# Reading an antibody interface one mutation at a time

The target is a helix-turn-helix transcriptional regulator from Pseudomonadota.

Target sequence: MEIREVLALNLRNCRQAQELSQEELAHRAEIDRTYISSLERCVYAASIDVLDRLAHVLGVEAADLLRRPDPGAEPAPTSET

Starting antibody Fv, numbered sequentially along each chain: VH: QVQLQESGPGLVKPSETLSLTCTVSGFTVSRYVWHWVRQAPGKGLEWLGVIAPGGVTHYNTPFTSRLTISVDTSKNQFSLKLSSVTAADTAVYYCARQSDDGLGHWGQGTLVTVSS VL: EIVLTQSPDFQSVTPKEKVTITCRASQSVSKYLHWYQQKPDQSPKLLIKHASELESGIPSRFSGSGSGTDFTLTINSLEAEDAATYYCQQSDKFPFTFGQGTKLEIK

Backbone model:
């Protein structure tokens, strides 16, 4: 899996786990929403600074957005609060 | 009111660097995706490249060694530098803002002539 | 690189006629195909985004259709002011590319 695909998967999963639209994530990150869509479509590269800003808004670490999934690994369970 | 305005020298000598600036009003330049497009006289539109949030760039293949697109957040501007120009680089240069994947806002364009 | 081929290159048209311009992509671009109008000595103007979505402020006589590799721009009742060059452009894969253009003239 290419690194842009890893980012797109983790970004989408983290965003959806918090019930955020691409528009709401973009607003909170102060980034144009079509750029968020383009990251999830694997069109654009992301800088480390943008990655960190997205991670901060999502309440995760930048490294979490780059974590490669294991083949056959189960999705992490959602913790409710 | 104009939201994008190209500026720079209209005449550039061969082998020198073409340098243009797009001044943006109404939006913070670091939040959006910005493009440069050119059009040689009597010819079609040619996409040159893009700069995205965080300073990430993508350039059209013929320009990867000669083109630099950058942002100056303090002046709310983004810029184009094209090195080693020839007469083939004579064109109208447009800056544009990406909106919903299309290029929804364009500057007026500026003609750059490469001549001795 | 994705090559966009427009047809026709040039067309002379009579006002009030229906005009169809096509754009064919060398690979699928899904719906990420946009149409621009450029009048002499002016900047391009976005008409249609995502193959079929009319940009705000564009007259309803303009419409777009297609997906994948085959796209069409339609002007249902040509006005004299529609004399211009029309370009398609894809934003699905880098490098982004434009079609070669279609010039419409009024008879």

Nothing here rests on measurement; every structure and every effect on binding is predicted.

## 1. Heavy-chain p.Ala52Val

In the p.Ala52Val variant, predicted recognition of the target is greatly improved over the starting design, our first parent. This CDR-H2 position rests against target Tyr35 and Tyr44 with either side chain, but valine's extra methyl groups probably fill the space beside the rings more completely.

Elsewhere, heavy-chain Gln98 settles against target Thr34 and Tyr44, and the backbone of light-chain Ser91 gains a hydrogen bond to target Arg41, while heavy-chain Asp100 gives up its packing against Thr34. This variant becomes the parent.

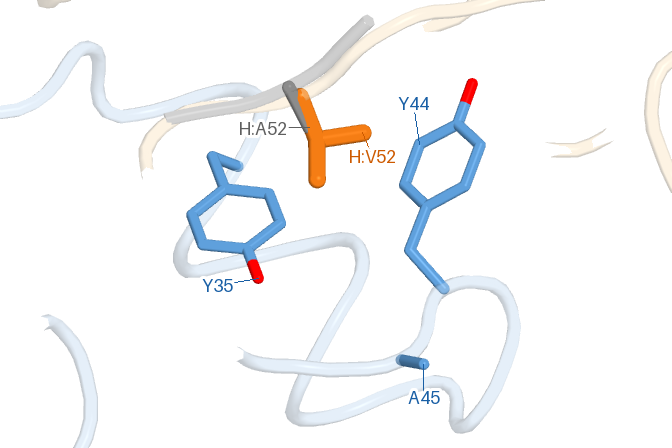
Heavy-chain p.Ala52Val, with the old side chain in gray, the new one in orange, and target Tyr35, Tyr44 and Ala45 in blue. Throughout, dashed lines are the polar contacts of just the one model drawn; the description keeps to bonds found in a majority of the models.

## 2. Heavy-chain p.His58Phe

The p.His58Phe variant's computed affinity declines relative to the parent. Histidine at this CDR-H2 position lies against target Tyr44 and Ala45 and hydrogen-bonds to the Ala45 backbone. Phenylalanine preserves the packing, but its ring has no polar atom to make that bond, which likely accounts for part of the drop. Nearby heavy-chain Val56 also loses touch with target Ala45 and Ala46. Histidine stays.

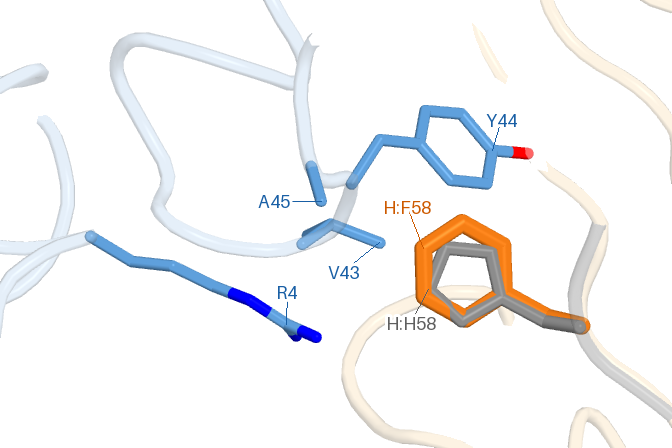
Heavy-chain p.His58Phe with target Arg4, Val43, Tyr44 and Ala45.

## 3. Heavy-chain p.Asp100Tyr

Versus the parent, the p.Asp100Tyr variant is predicted to be a much weaker binder. The aspartate, in CDR-H3, forms a salt bridge with Arg33 on a target helix. Tyrosine leans on that arginine and retains the backbone hydrogen bond to target Thr34, but it carries no negative charge. Packing appears to be a poor trade for the charge pair, even with a new contact between heavy-chain Val33 and target Thr34. The mutation is dropped.

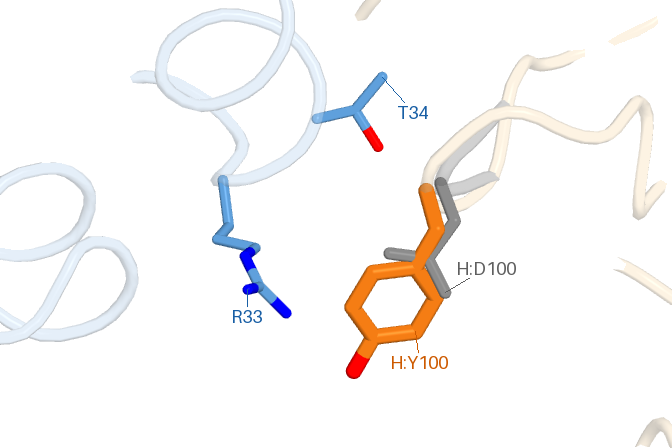
Heavy-chain p.Asp100Tyr beside target Arg33 and Thr34.

## 4. Heavy-chain p.Tyr32Ser

The p.Tyr32Ser mutation in CDR-H1 is expected to raise affinity for the target. Where tyrosine simply rests against target Asp32, serine hydrogen-bonds to it, and heavy-chain Arg97 gains a salt bridge to the same aspartate. A plausible reading is that removing the bulky ring lets polar partners reach a carboxylate that suits them well. The variant becomes the parent, now carrying heavy-chain Ser32 and Val52.

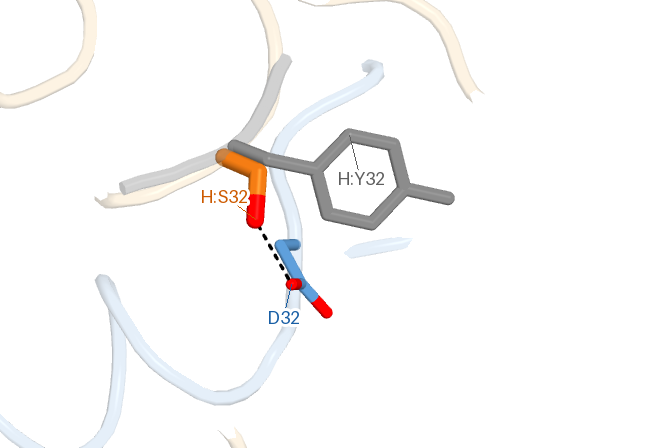
Heavy-chain p.Tyr32Ser next to target Asp32.

## 5. Heavy-chain p.Phe27Lys

Modelled binding after p.Phe27Lys is about the same as the parent's. The CDR-H1 phenylalanine only grazes target Asp32, and lysine makes no lasting contact with the target. A positive charge in the neighbourhood of an aspartate does not guarantee a salt bridge. The parent keeps phenylalanine.

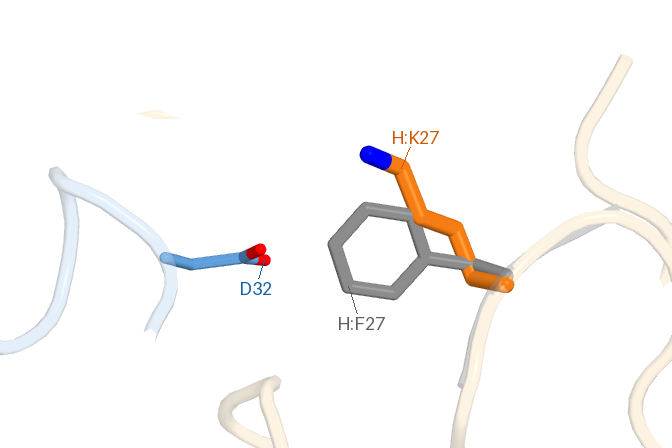
Heavy-chain p.Phe27Lys, shown with target Asp32.

## 6. Heavy-chain p.Val33Leu

In the p.Val33Leu variant, predicted recognition is far poorer than in the parent. Valine at this CDR-H1 position sits against target Tyr35 and Tyr44. Leucine touches both and reaches target Thr34 as well, but heavy-chain Gln98 loses its packing against Tyr44, and light-chain Ser91 loses its backbone hydrogen bond to target Arg41. The longer side chain may be crowding a closely fitted region and displacing other contacts. Valine is retained.

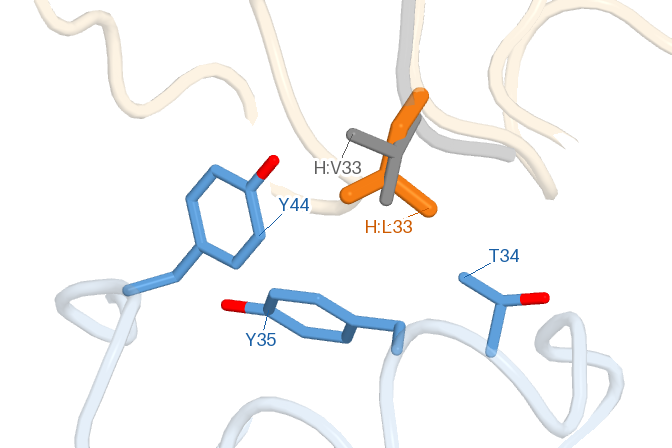
Heavy-chain p.Val33Leu with target Thr34, Tyr35 and Tyr44.

## 7. Heavy-chain p.Asp100Ile

The p.Asp100Ile variant's computed affinity falls below the parent's. Like tyrosine before it, isoleucine lies against target Arg33 and keeps the backbone hydrogen bond to target Thr34, but cannot form the salt bridge. An aromatic and an aliphatic replacement both lose ground, which points to the missing charge as the shared cause. Aspartate stays.

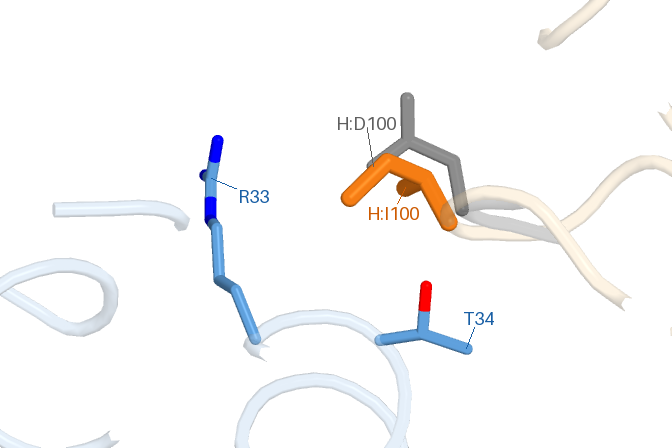
Heavy-chain p.Asp100Ile beside target Arg33 and Thr34.

## 8. Heavy-chain p.Ser99Gly

Versus the parent, the p.Ser99Gly variant is predicted to bind about equally well. Serine at this CDR-H3 position has only a glancing contact with target Thr34, whereas glycine hydrogen-bonds to it through the backbone. Heavy-chain Gln98 and Asp101 also gain hydrogen bonds to that threonine, while heavy-chain Asp100 loses its own. The loop seems to rearrange its bonds for no net benefit, and the parent is unchanged.

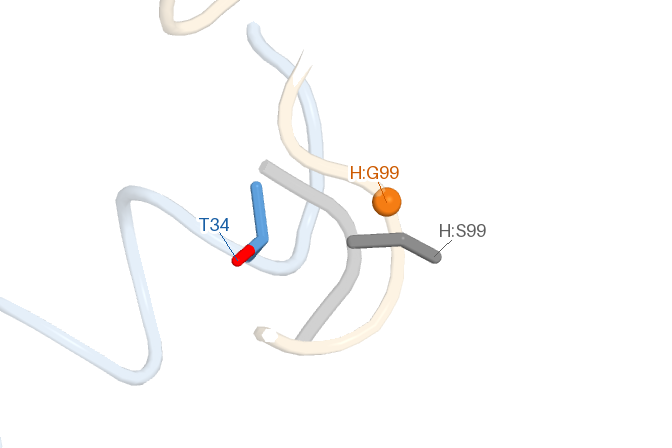
Heavy-chain p.Ser99Gly next to target Thr34.

## 9. Heavy-chain p.His58Thr

The p.His58Thr mutation is expected to lower affinity for the target. Histidine's packing against target Tyr44 and its hydrogen bond to the target Ala45 backbone both disappear, and heavy-chain Val56 loses contact with Ala45. Threonine is polar, but apparently too short to engage the target from here. Together with the phenylalanine variant, this suggests that the position needs both reach and a hydrogen-bonding group. Histidine remains.

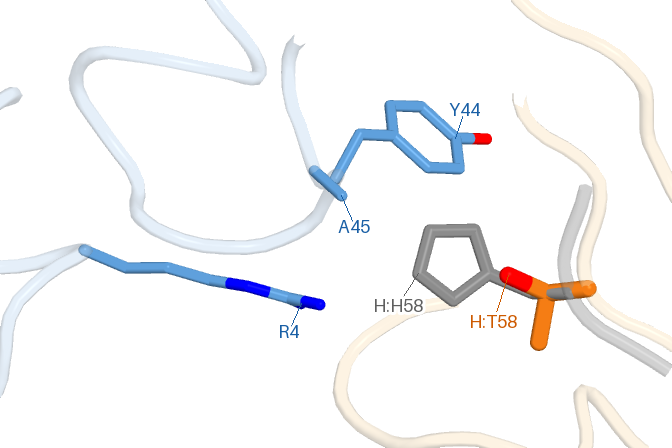
Heavy-chain p.His58Thr with target Arg4, Tyr44 and Ala45.

## 10. Light-chain p.Tyr32Trp

Predicted binding after p.Tyr32Trp is essentially unchanged. This CDR-L1 tyrosine lies against target Arg41, and tryptophan does the same. Aromatic rings are common partners for arginine, but the larger ring appears to add nothing here. The parent keeps tyrosine.

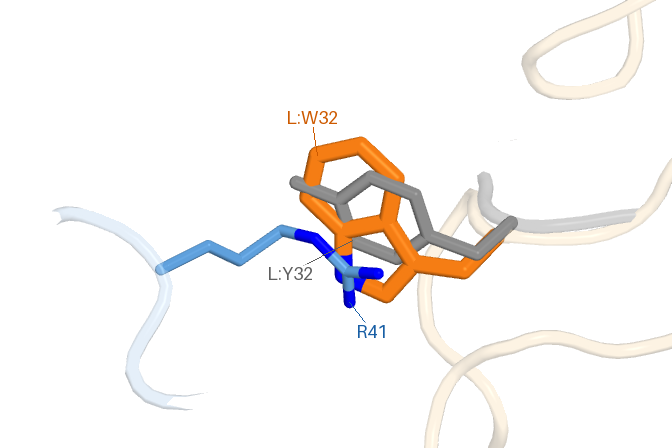
Light-chain p.Tyr32Trp beside target Arg41.

## 11. Heavy-chain p.Val52Ala

In the p.Val52Ala variant, which restores the starting residue, modelled recognition is far poorer than in the parent. Alanine still touches target Tyr35 and Tyr44, but heavy-chain Gln98 no longer packs against Tyr44. This mirrors the first variant and supports the idea that valine's extra bulk matters, with or without serine at heavy-chain position 32. Valine stays.

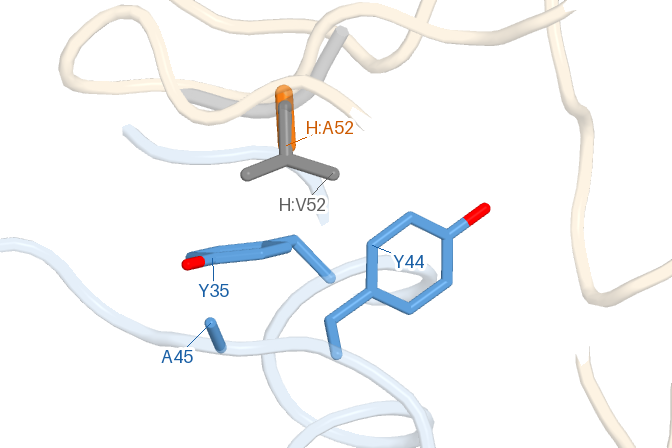
Heavy-chain p.Val52Ala with target Tyr35, Tyr44 and Ala45.

## 12. Light-chain p.Phe94Leu

The p.Phe94Leu variant's computed affinity improves over the parent. At this CDR-L3 position, both side chains nestle against Val43 and Tyr44 in a target loop, so the contacts alone do not explain the gain. Leucine, smaller and more flexible, may follow the surface more comfortably while keeping it covered with hydrophobic atoms. The variant becomes the parent, adding light-chain Leu94 to heavy-chain Ser32 and Val52.

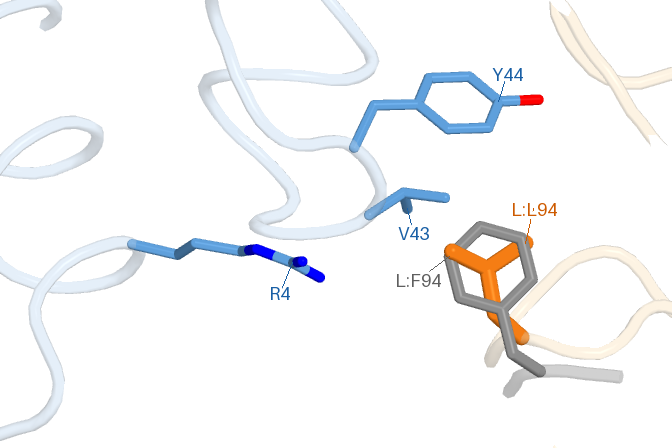
Light-chain p.Phe94Leu with target Arg4, Val43 and Tyr44.

## 13. Light-chain p.Tyr32Ile

Versus the parent, the p.Tyr32Ile variant is predicted to be a comparable binder. Isoleucine takes over tyrosine's packing against target Arg41, and heavy-chain Gln98 picks up a hydrogen bond to target Ser38. With tryptophan also tolerated, this position seems to accept a range of sizeable side chains, aromatic or otherwise. The mutation is not carried forward.

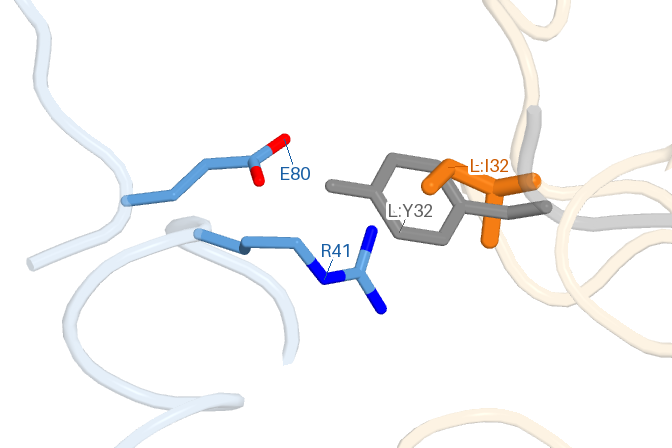
Light-chain p.Tyr32Ile, shown with target Arg41 and Glu80.

## 14. Light-chain p.Ser91Tyr

The p.Ser91Tyr mutation in CDR-L3 is expected to leave affinity about where it is. The backbone hydrogen bond to target Arg41 persists, and the new side chain both packs against and hydrogen-bonds to target Tyr44. Meanwhile, target Thr34 exchanges its hydrogen bond with heavy-chain Asp100 for bonds with heavy-chain Gln98 and Asp101. The contacts leave it unclear why the richer interface brings no gain, though accommodating the ring may have a cost. Serine stays.

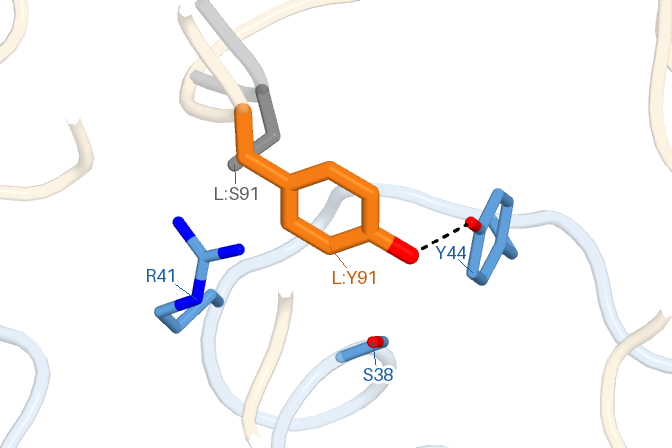
Light-chain p.Ser91Tyr with target Ser38, Arg41 and Tyr44.

## 15. Heavy-chain p.Val52Leu

Modelled binding after p.Val52Leu is weaker than the parent's. Leucine still meets target Tyr35 and Tyr44, but its CDR-H2 neighbours lose packing: heavy-chain Val56 against target Ala46, and heavy-chain His58 against target Ala45. If alanine underfills this space, leucine probably overfills it or has the wrong shape, nudging the loop away. The parent keeps valine.

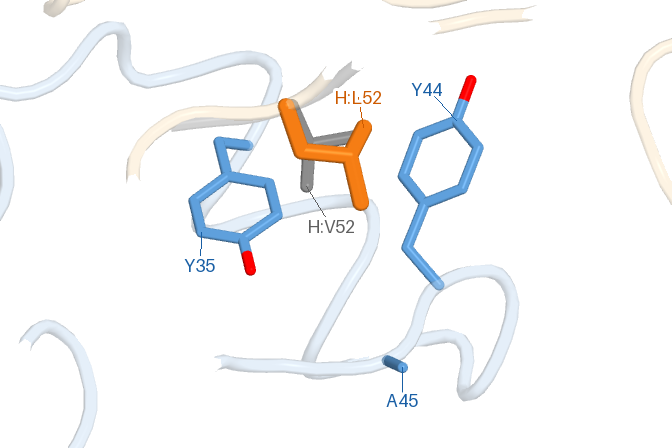
Heavy-chain p.Val52Leu beside target Tyr35, Tyr44 and Ala45.

## 16. Heavy-chain p.Ser99Leu

In the p.Ser99Leu variant, predicted recognition is roughly equal to that of the parent. Leucine, like serine, only brushes target Thr34. New packing appears between heavy-chain Ser32 and target Asp32, and between heavy-chain Val33 and target Thr34, without evident benefit. Since glycine is also neutral, the side chain here probably contributes little. The parent stands.

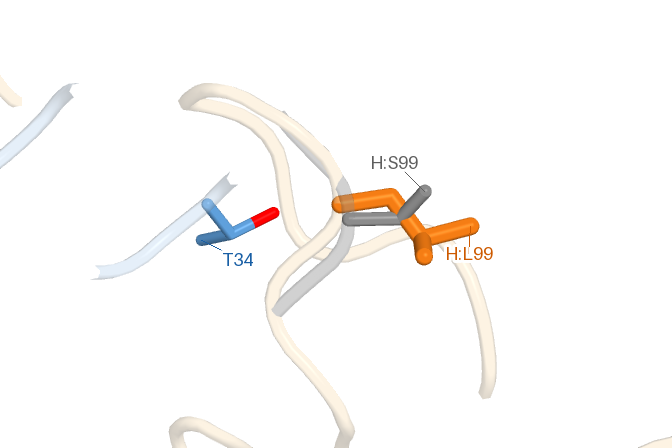
Heavy-chain p.Ser99Leu next to target Thr34.

## The resulting design

The best design in the series combines heavy-chain p.Tyr32Ser/p.Ala52Val with light-chain p.Phe94Leu. It is predicted to bind far better than the starting antibody, and its interface is modelled with confidence.

Final sequence: VH: QVQLQESGPGLVKPSETLSLTCTVSGFTVSRSVWHWVRQAPGKGLEWLGVIVPGGVTHYNTPFTSRLTISVDTSKNQFSLKLSSVTAADTAVYYCARQSDDGLGHWGQGTLVTVSS VL: EIVLTQSPDFQSVTPKEKVTITCRASQSVSKYLHWYQQKPDQSPKLLIKHASELESGIPSRFSGSGSGTDFTLTINSLEAEDAATYYCQQSDKLPFTFGQGTKLEIK

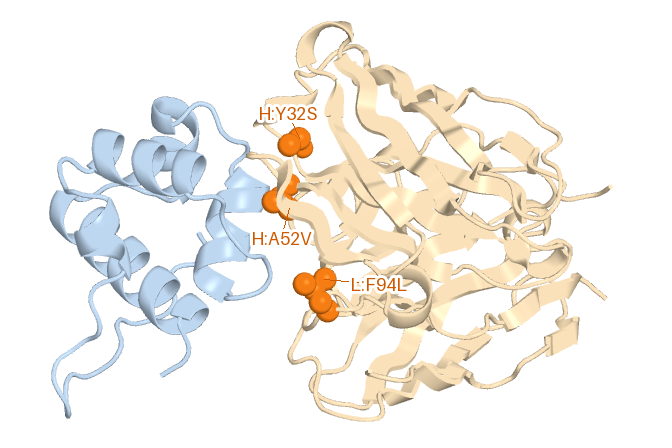
The whole final complex, with the target in pale blue, the binder in pale orange, and the side chains that differ from the start as orange spheres.

## What this target wants from a binder

The predictions favour closely sized hydrophobic side chains around target Tyr35, Val43 and Tyr44. Valine does best among the residues tried at heavy-chain positions 33 and 52, and leucine is preferred to phenylalanine at light-chain position 94. Heavy-chain Val50, Pro53 and Gln98 and light-chain Phe96 complete this patch in the model, though no variant tests them. Beside it, heavy-chain His58 offers both a ring for packing and a hydrogen bond to the target Ala45 backbone.

At the target's charged residues, the predictions favour complementary polar partners. Target Arg33 is best served by the negative charge of heavy-chain Asp100. Target Asp32 prefers a small hydrogen-bonding serine at heavy-chain position 32, alongside heavy-chain Arg97. Untested salt bridges also join heavy-chain Arg31 to target Glu30, and heavy-chain Asp101 and light-chain Asp92 to target Arg41.

The heavy-chain changes to avoid, by these predictions, are leucine at 33, alanine or leucine at 52, phenylalanine or threonine at 58, and uncharged bulk at 100. Heavy-chain positions 27 and 99 and light-chain positions 32 and 91 tolerate the mutations tried but gain nothing from them. Across the series, predicted affinity follows the size and chemistry of a few well-placed side chains more closely than it follows added contacts.